Target: phage tail assembly protein from Burkholderiales

Target sequence: MEPITHTLKHPVELKNKDGDVIETITELQLKRFKGADIRAIGNAKSKGEGEMMAVMISRSAGIPPSTFDQLDGEDVTEVGVLVAGFIGGALQIGVT

Starting nanobody, numbered sequentially along the chain: QVQLVESGGGPVEAGGSLRLSCAASGRTDDILLMAWFRQAPGKEREFLSVLPLFFGLGSIADSVKGRFTMSRDPAKITVYLQMNGLKPEDTAVYYCAASREGPKSIAEIYEVMKDWGQGTQVTVSS

Co-folded model of the target and the binder:
Amino acid sequence: MEPITHTLKHPVELKNKDGDVIETITELQLKRFKGADIRAIGNAKSKGEGEMMAVMISRSAGIPPSTFDQLDGEDVTEVGVLVAGFIGGALQIGVT
Amino acid sequence: QVQLVESGGGPVEAGGSLRLSCAASGRTDDILLMAWFRQAPGKEREFLSVLPLFFGLGSIADSVKGRFTMSRDPAKITVYLQMNGLKPEDTAVYYCAASREGPKSIAEIYEVMKDWGQGTQVTVSS
Repeated sequence: MEPITHTLKHPVELKNKDGDVIETITELQLKRFKGADIRAIGNAKSKGEGEMMAVMISRSAGIPPSTFDQLDGEDVTEVGVLVAGFIGGALQIGVT
Repeated sequence: QVQLVESGGGPVEAGGSLRLSCAASGRTDDILLMAWFRQAPGKEREFLSVLPLFFGLGSIADSVKGRFTMSRDPAKITVYLQMNGLKPEDTAVYYCAASREGPKSIAEIYEVMKDWGQGTQVTVSS
């Protein structure tokens, strides 16, 4: 399955320690999961739904946790819907 | 092979609240998304909200943001729509839907919804 391109409603500005914008992220490329991603998602599930969502999105988009933390909540929920399609039934049972 | 049954509709005064429920039964183990739509007389079905079943957090349409909230019961395949600050314009049949596939974009949520309930009527009086 081809990656899904999601255009952010609220672009993320990455800044250096002096506050200068070094990159603006306007879209995410969401990729299907490999075995290592599934392992990481499974490990995060035991820490709660929030950590699981963060790991799923970060791994699918290929972004570090610090970039995920800057995403607007609206974009997080929309991306969450999109990446849910990559899981299938693998983690359905046992979520909360 | 899944049945979706909506409940909790009925008459309500403007400014009031209702909580709709949708219970899924039958073959439910591969459902990925559940969603709420509504259809007012003479209009097309309008998307309201969608939620992946393995998260408790989903997306909601701008037209009802701040007034409607979608949630789920993780112990059973049941989703809810909490509707606050109801207006006569919210009068419609409210439908629950389910998908076993992910959409390619948020705009395509309707296209992946293959299982639908029969709907529950909400009537908001002024």

All structures and binding effects described here are computed predictions, not measurements.

## Mutant 1

Problem: In the binder's CDR1, Asp29 only grazes the target's Gln92. What does D29G do?

Solution: Predicted binding is essentially unchanged, so the starting design remains the current lead. Gly29 grazes the same residue and binder Phe54 adds a contact with target Ile93. The acidic side chain appears to contribute little.

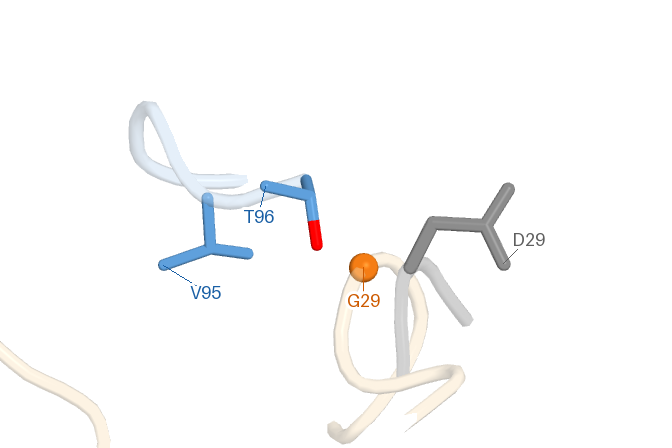
D29G near target Val95 and Thr96, with the old side chain in gray, the new in orange and target residues in blue. The close-ups each come from a single predicted structure, whose polar contacts are dashed; the description keeps to bonds found in a majority of the models.

## Mutant 2

Problem: Binder Leu32 rests on target Gly88, while Ser59, Pro103 and Lys104 skim target residues including Val81 and Leu82. How do L32Y, S59K, P103W and K104Y fare together?

Solution: The mutant is far inferior by the score. No reliable pose emerges. Three new aromatic rings may crowd the interface, but no single change can be blamed.

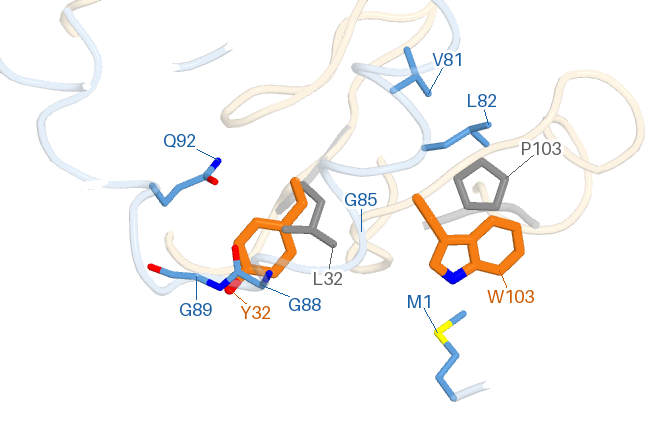
P103W and L32Y laid onto the earlier pose, near target Val81, Leu82 and Gly88.

## Mutant 3

Problem: In CDR3, Lys104 brushes target Ile4 and Leu82, and Ile106 sits against target Glu78, Val81 and Leu82. What follows from K104R with I106M?

Solution: Predicted binding improves, and this becomes the current lead. Arg104 forms a salt bridge with target Glu2 and a hydrogen bond to the target's Pro3 backbone, while Met106 keeps isoleucine's partners. The new polar contacts may help, though the changes are not tested separately.

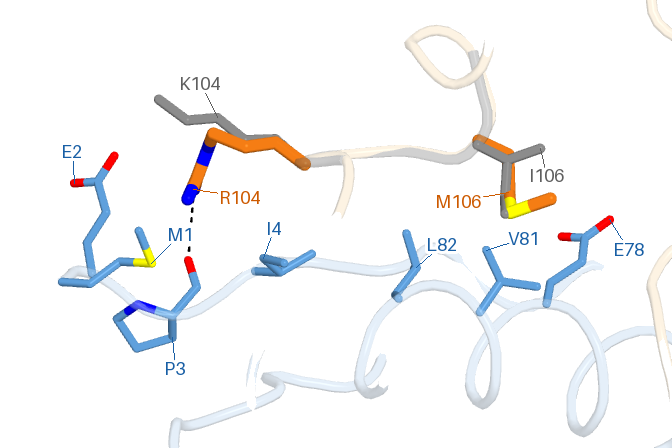
I106M and K104R beside target Glu2, Pro3, Glu78, Val81 and Leu82.

## Mutant 4

Problem: In CDR2, Phe55 lies against target Glu49 and Met53, and Leu57 and Gly58 graze target Thr77. CDR3's Glu101 has no lasting contact. What do F55L, L57S, G58A and E101R do?

Solution: Predicted affinity is higher, and all four carry forward. Leu55 keeps Met53, Ser57 and Ala58 touch the target lightly, and Arg101 has no steady partner. Binder Leu32 and Pro52 gain contact with target Ala84, and the binder's Gly56 backbone bonds to Glu49. The loop may seat better, though credit cannot be divided.

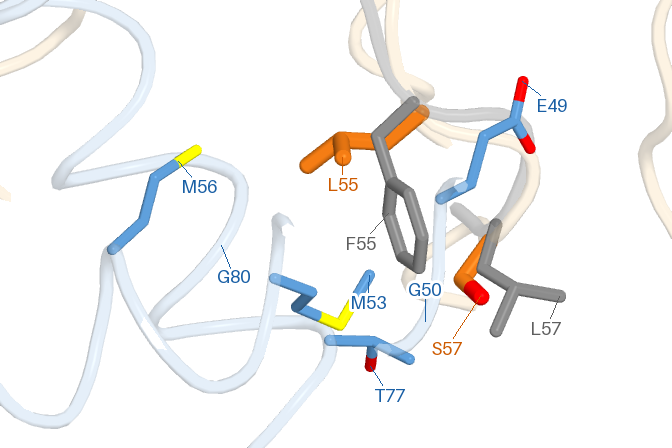
F55L and L57S near target Glu49, Met53 and Thr77.

## Mutant 5

Problem: Binder Pro52 sits on target Val81 and Ala84. What is the effect of P52V?

Solution: This mutant is predicted to bind better and becomes the current lead. Val52 keeps both partners. Binder Leu55 gains target Met52 and Ser57 settles against target Met53, although Gly56 loses its hydrogen bond. Removing proline's backbone constraint may let CDR2 fit the methionines more closely.

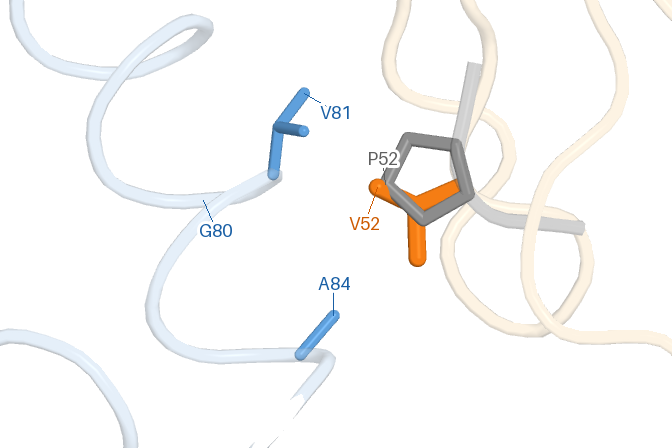
P52V facing target Gly80, Val81 and Ala84.

## Mutant 6

Problem: The backbone of binder Asp29 now hydrogen-bonds to target Gln92, while Ala107 has no regular partner. Do D29S and A107S matter?

Solution: The two designs are about level by the score, and the current lead stays. Neither serine holds a contact, and binder Met106 gains target Leu82. The bond to Gln92 seems dispensable.

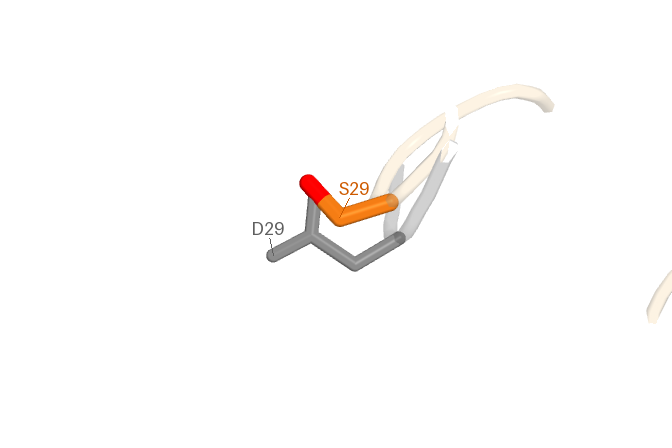
D29S, with no target residue close enough to draw.

## Mutant 7

Problem: Binder Phe54 nestles among target Met52, Met56, Ala84 and Ile87. What happens with F54T?

Solution: Predicted binding is reduced. Thr54 loses all four partners and contacts target Gln92 instead. A short, polar side chain probably cannot fill this hydrophobic pocket.

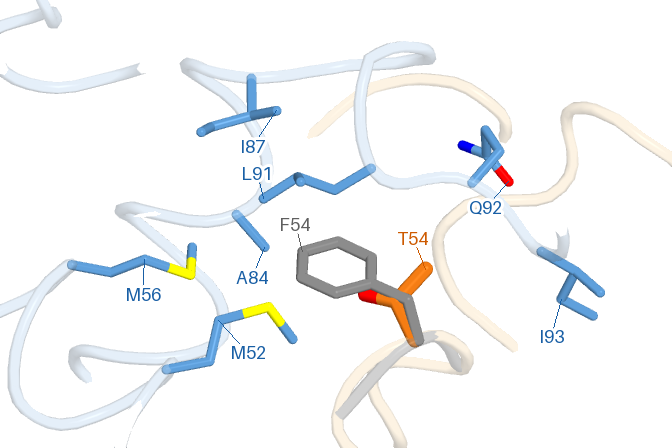
F54T with target Met52, Met56, Ala84, Ile87 and Gln92.

## Mutant 8

Problem: Binder Ser57 contacts target Met53, and Met106 lies on target Glu78 and Val81. How does S57L with M106K compare?

Solution: The pair is predicted to bind worse. Leu57 adds target Thr77 and Gly80. Lys106 forms a salt bridge with Glu78, but loses Val81 and approaches the target's like-charged Lys9. Repulsion and lost nonpolar contact may outweigh the gains, though neither change is isolated.

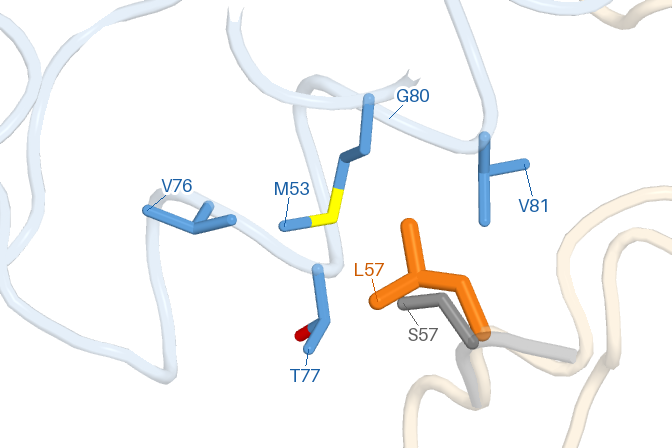
S57L near target Met53, Thr77 and Gly80.

## Mutant 9

Problem: Arg100 in CDR3 has no steady contact with the target. What does R100K do?

Solution: Predicted affinity is about the same, and the change is not kept. Lys100 also lacks a partner, so little effect is expected from a swap that preserves charge.

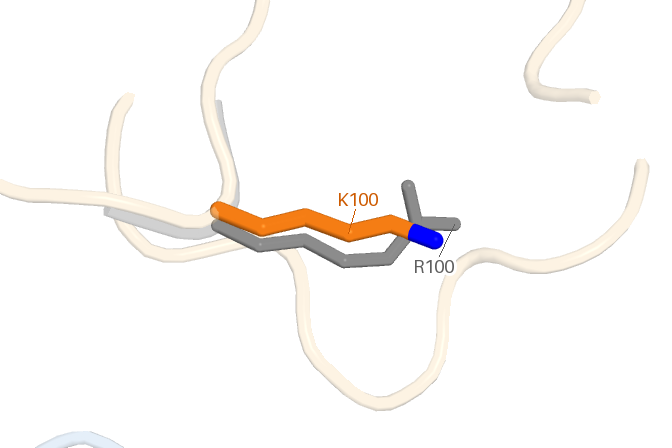
R100K, with no target residue within drawing range.

## Mutant 10

Problem: Binder Ala58 just reaches target Thr77. What comes of A58S?

Solution: Predicted binding holds steady, and the current lead keeps alanine. Ser58 touches Thr77 just as lightly, its hydroxyl apparently finding no useful partner.

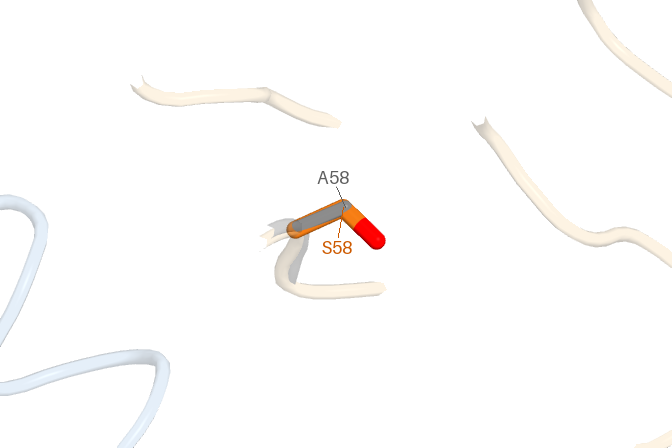
A58S, with no target residue near enough to show.

## Mutant 11

Problem: Binder Leu33 and Val52 contact target Val81, with Val52 also on Ala84. Ser57 meets target Met53, and Arg104 now only skims target Met1, Ile4 and Leu82. What do L33I, V52H, S57Y and R104Y do together?

Solution: Predicted affinity is much lower. The mutant has no dependable pose. Rings at 52 and 57 may be too bulky against the target's helices, but the cause remains uncertain.

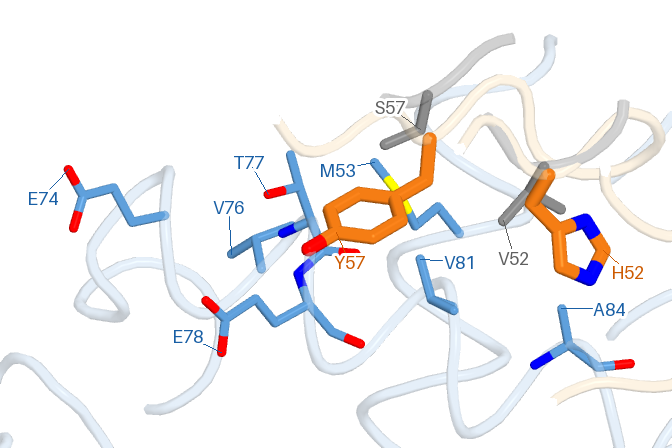
S57Y and V52H laid onto the earlier pose, near target Met53, Thr77, Val81 and Ala84.

## Mutant 12

Problem: Binder Leu32 rests on target Ala84, and Ala58 grazes target Thr77. What is the result of L32Y with A58G?

Solution: The mutant is predicted to bind far worse. Tyr32 moves to target Gly88 and hydrogen-bonds to its backbone, while the Gly58 backbone bonds to Thr77. The new bonds may not repay the loss of Ala84 and of binder Ser59's contact with Thr77, but the contacts hardly explain so large a drop.

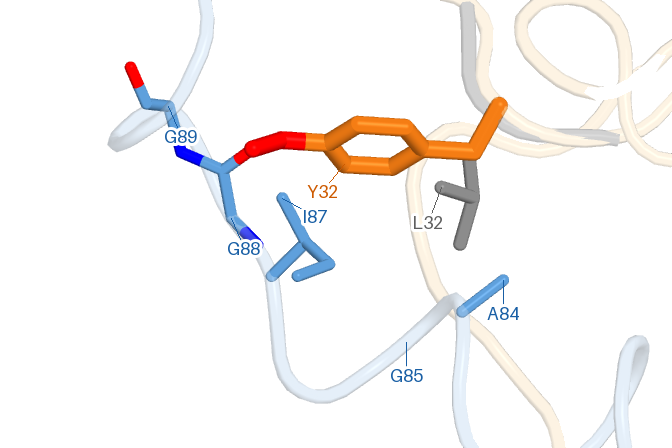
L32Y near target Ala84 and Gly88.

## Mutant 13

Problem: Binder Phe54 fills its pocket, Leu55 covers target Met52, Met53 and Met56, Pro103 meets target Val81, and Arg104 skims the target's N-terminus. How do F54Y, L55M, P103M and R104K fare?

Solution: Predicted binding is greatly reduced. Tyr54 keeps Met52 and bonds to the target's Ala84 backbone, but loses Met56 and Ile87. Met55 retains all three methionines, Met103 and Lys104 touch only lightly, and binder Met106 loses Val81. A hydroxyl may suit the pocket poorly, though weaker CDR3 packing could also contribute.

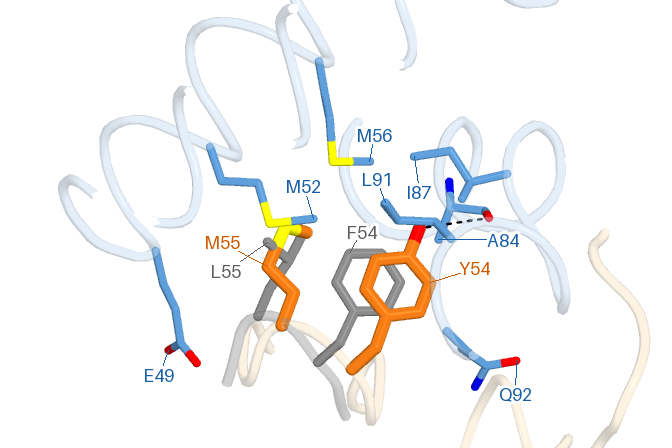
F54Y and L55M among target Met52, Met56, Ala84 and Ile87.

## Mutant 14

Problem: Binder Ala58, Gly102 and Ser105 brush target Thr77, Gly85 and Leu82 respectively, and Met106 sits on target Glu78 and Val81. What about A58L, G102R, S105N and M106L?

Solution: By the score, this mutant is far inferior. Its placement is too uncertain to assign contacts. Enlarging three small residues close to the target may leave too little room.

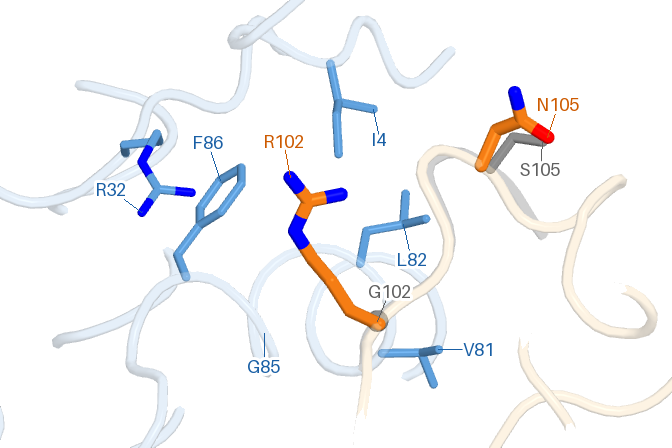
G102R and S105N near target Arg32, Leu82 and Gly85.

## Mutant 15

Problem: Binder Val50 and Pro103 contact target Val81, Phe54 occupies its pocket, and Ala58 grazes target Thr77. What follows from V50R, F54A, A58R and P103F?

Solution: Predicted affinity falls sharply. No trustworthy pose is found. Emptying the pocket and placing a charge against Val81 are both plausible causes.

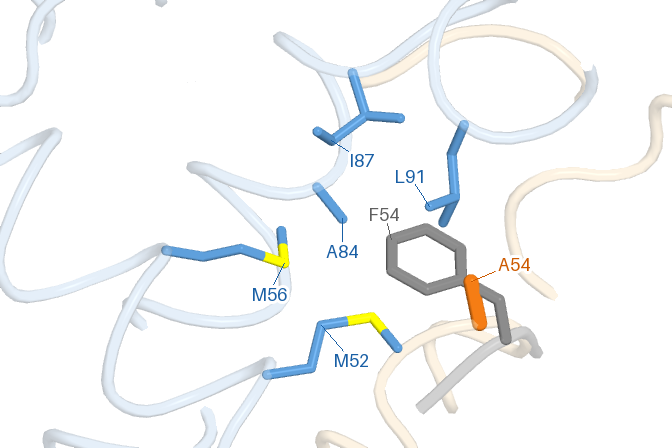
F54A laid onto the earlier pose, with target Met52, Met56, Ala84 and Ile87.

## Mutant 16

Problem: Binder Val50 meets target Val81, Phe54 and Leu55 cover the target's methionines, and Ser59 rests on target Thr77. What do V50L, F54R, L55T and S59L produce?

Solution: The mutant is predicted to bind much worse. The pose shifts: Arg54 forms salt bridges with target Asp75 and Glu78, Thr55 skims target His6 and Thr7, and Leu59 meets target Leu82, while Leu50 keeps Val81. The new charge pairs apparently cannot replace packing on the methionines.

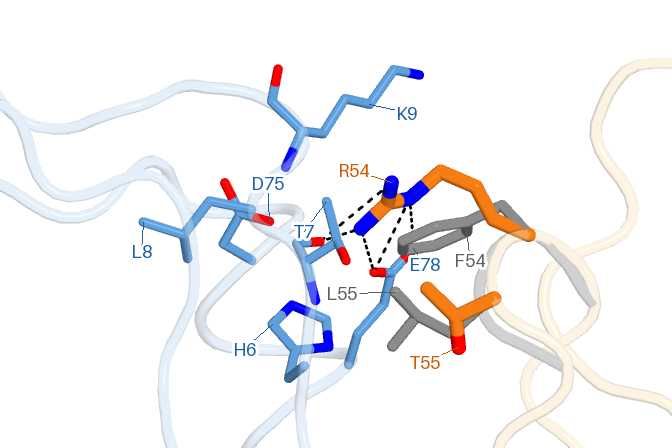
F54R and L55T near target Thr7, Lys9, Asp75 and Glu78, with the old binder laid onto the new pose.

## Mutant 17

Problem: Binder Phe54 contacts target Met52, Met56, Ala84 and Ile87. What does F54R do alone?

Solution: Predicted binding is severely reduced. Arg54 leaves the pocket for target Leu91 and approaches the positive target Lys45. Binder Arg72 also loses its salt bridge with target Glu49. Lost hydrophobic contact, compounded by repulsion, is the likely reason.

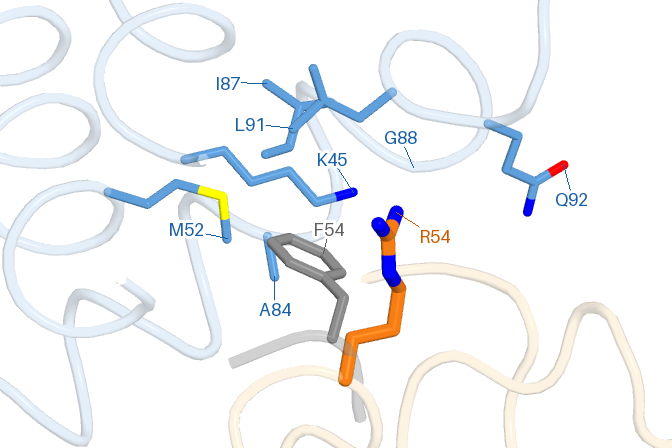
F54R with target Lys45, Met52, Ile87 and Leu91.

## Mutant 18

Problem: Binder Val52 sits on target Val81 and Ala84, next to the pocket holding Phe54. How do V52A and F54L compare?

Solution: Predicted affinity is lower. Ala52 only grazes its neighbors, and Leu54 keeps target Met52, Met56 and Ile87 but loses Ala84, as does binder Leu32. Two smaller side chains probably leave Ala84 poorly covered.

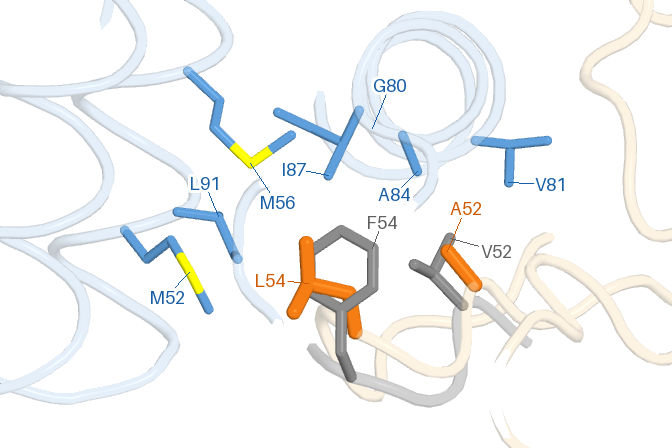
F54L and V52A near target Met52, Met56, Val81, Ala84 and Ile87.

## What this target wants

The best design is mutant 5, which carries P52V, F55L, L57S, G58A, E101R, K104R and I106M and is predicted to bind far better than the start.

Final sequence: QVQLVESGGGPVEAGGSLRLSCAASGRTDDILLMAWFRQAPGKEREFLSVLVLFLGSASIADSVKGRFTMSRDPAKITVYLQMNGLKPEDTAVYYCAASRRGPRSMAEIYEVMKDWGQGTQVTVSS

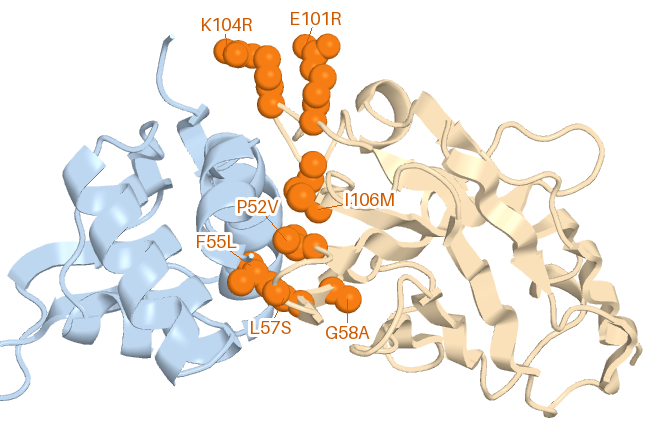
The final complex, with the target in pale blue, the binder in pale orange and side chains that differ from the start as orange spheres.

The predictions favor a hydrophobic interface centered on CDR2. Phenylalanine at binder position 54 fills the pocket of target Met52, Met56, Ala84 and Ile87, and leucine at 55 covers the methionines. Valine is preferred to proline at 52, over target Val81 and Ala84. Nonpolar binder residues Leu32, Leu33, Val50, Pro103 and Met106 complete the cover of those two residues.

Small side chains appear to suit binder positions 57 to 59. At the rim, binder Asp62, Lys65 and Arg72 form modelled salt bridges with target Lys9, Glu74 and Glu49 respectively, though their value is untested. Positions 29, 100 and 107 tolerate the changes tried.

The predictions argue most clearly against a short polar or positively charged residue at 54. Less certainly, since these changes come in groups, they disfavor tyrosine at 32 or 54, lysine at 106, and several bulky additions at once. New hydrogen bonds or salt bridges that come at the expense of hydrophobic packing generally bring no predicted gain.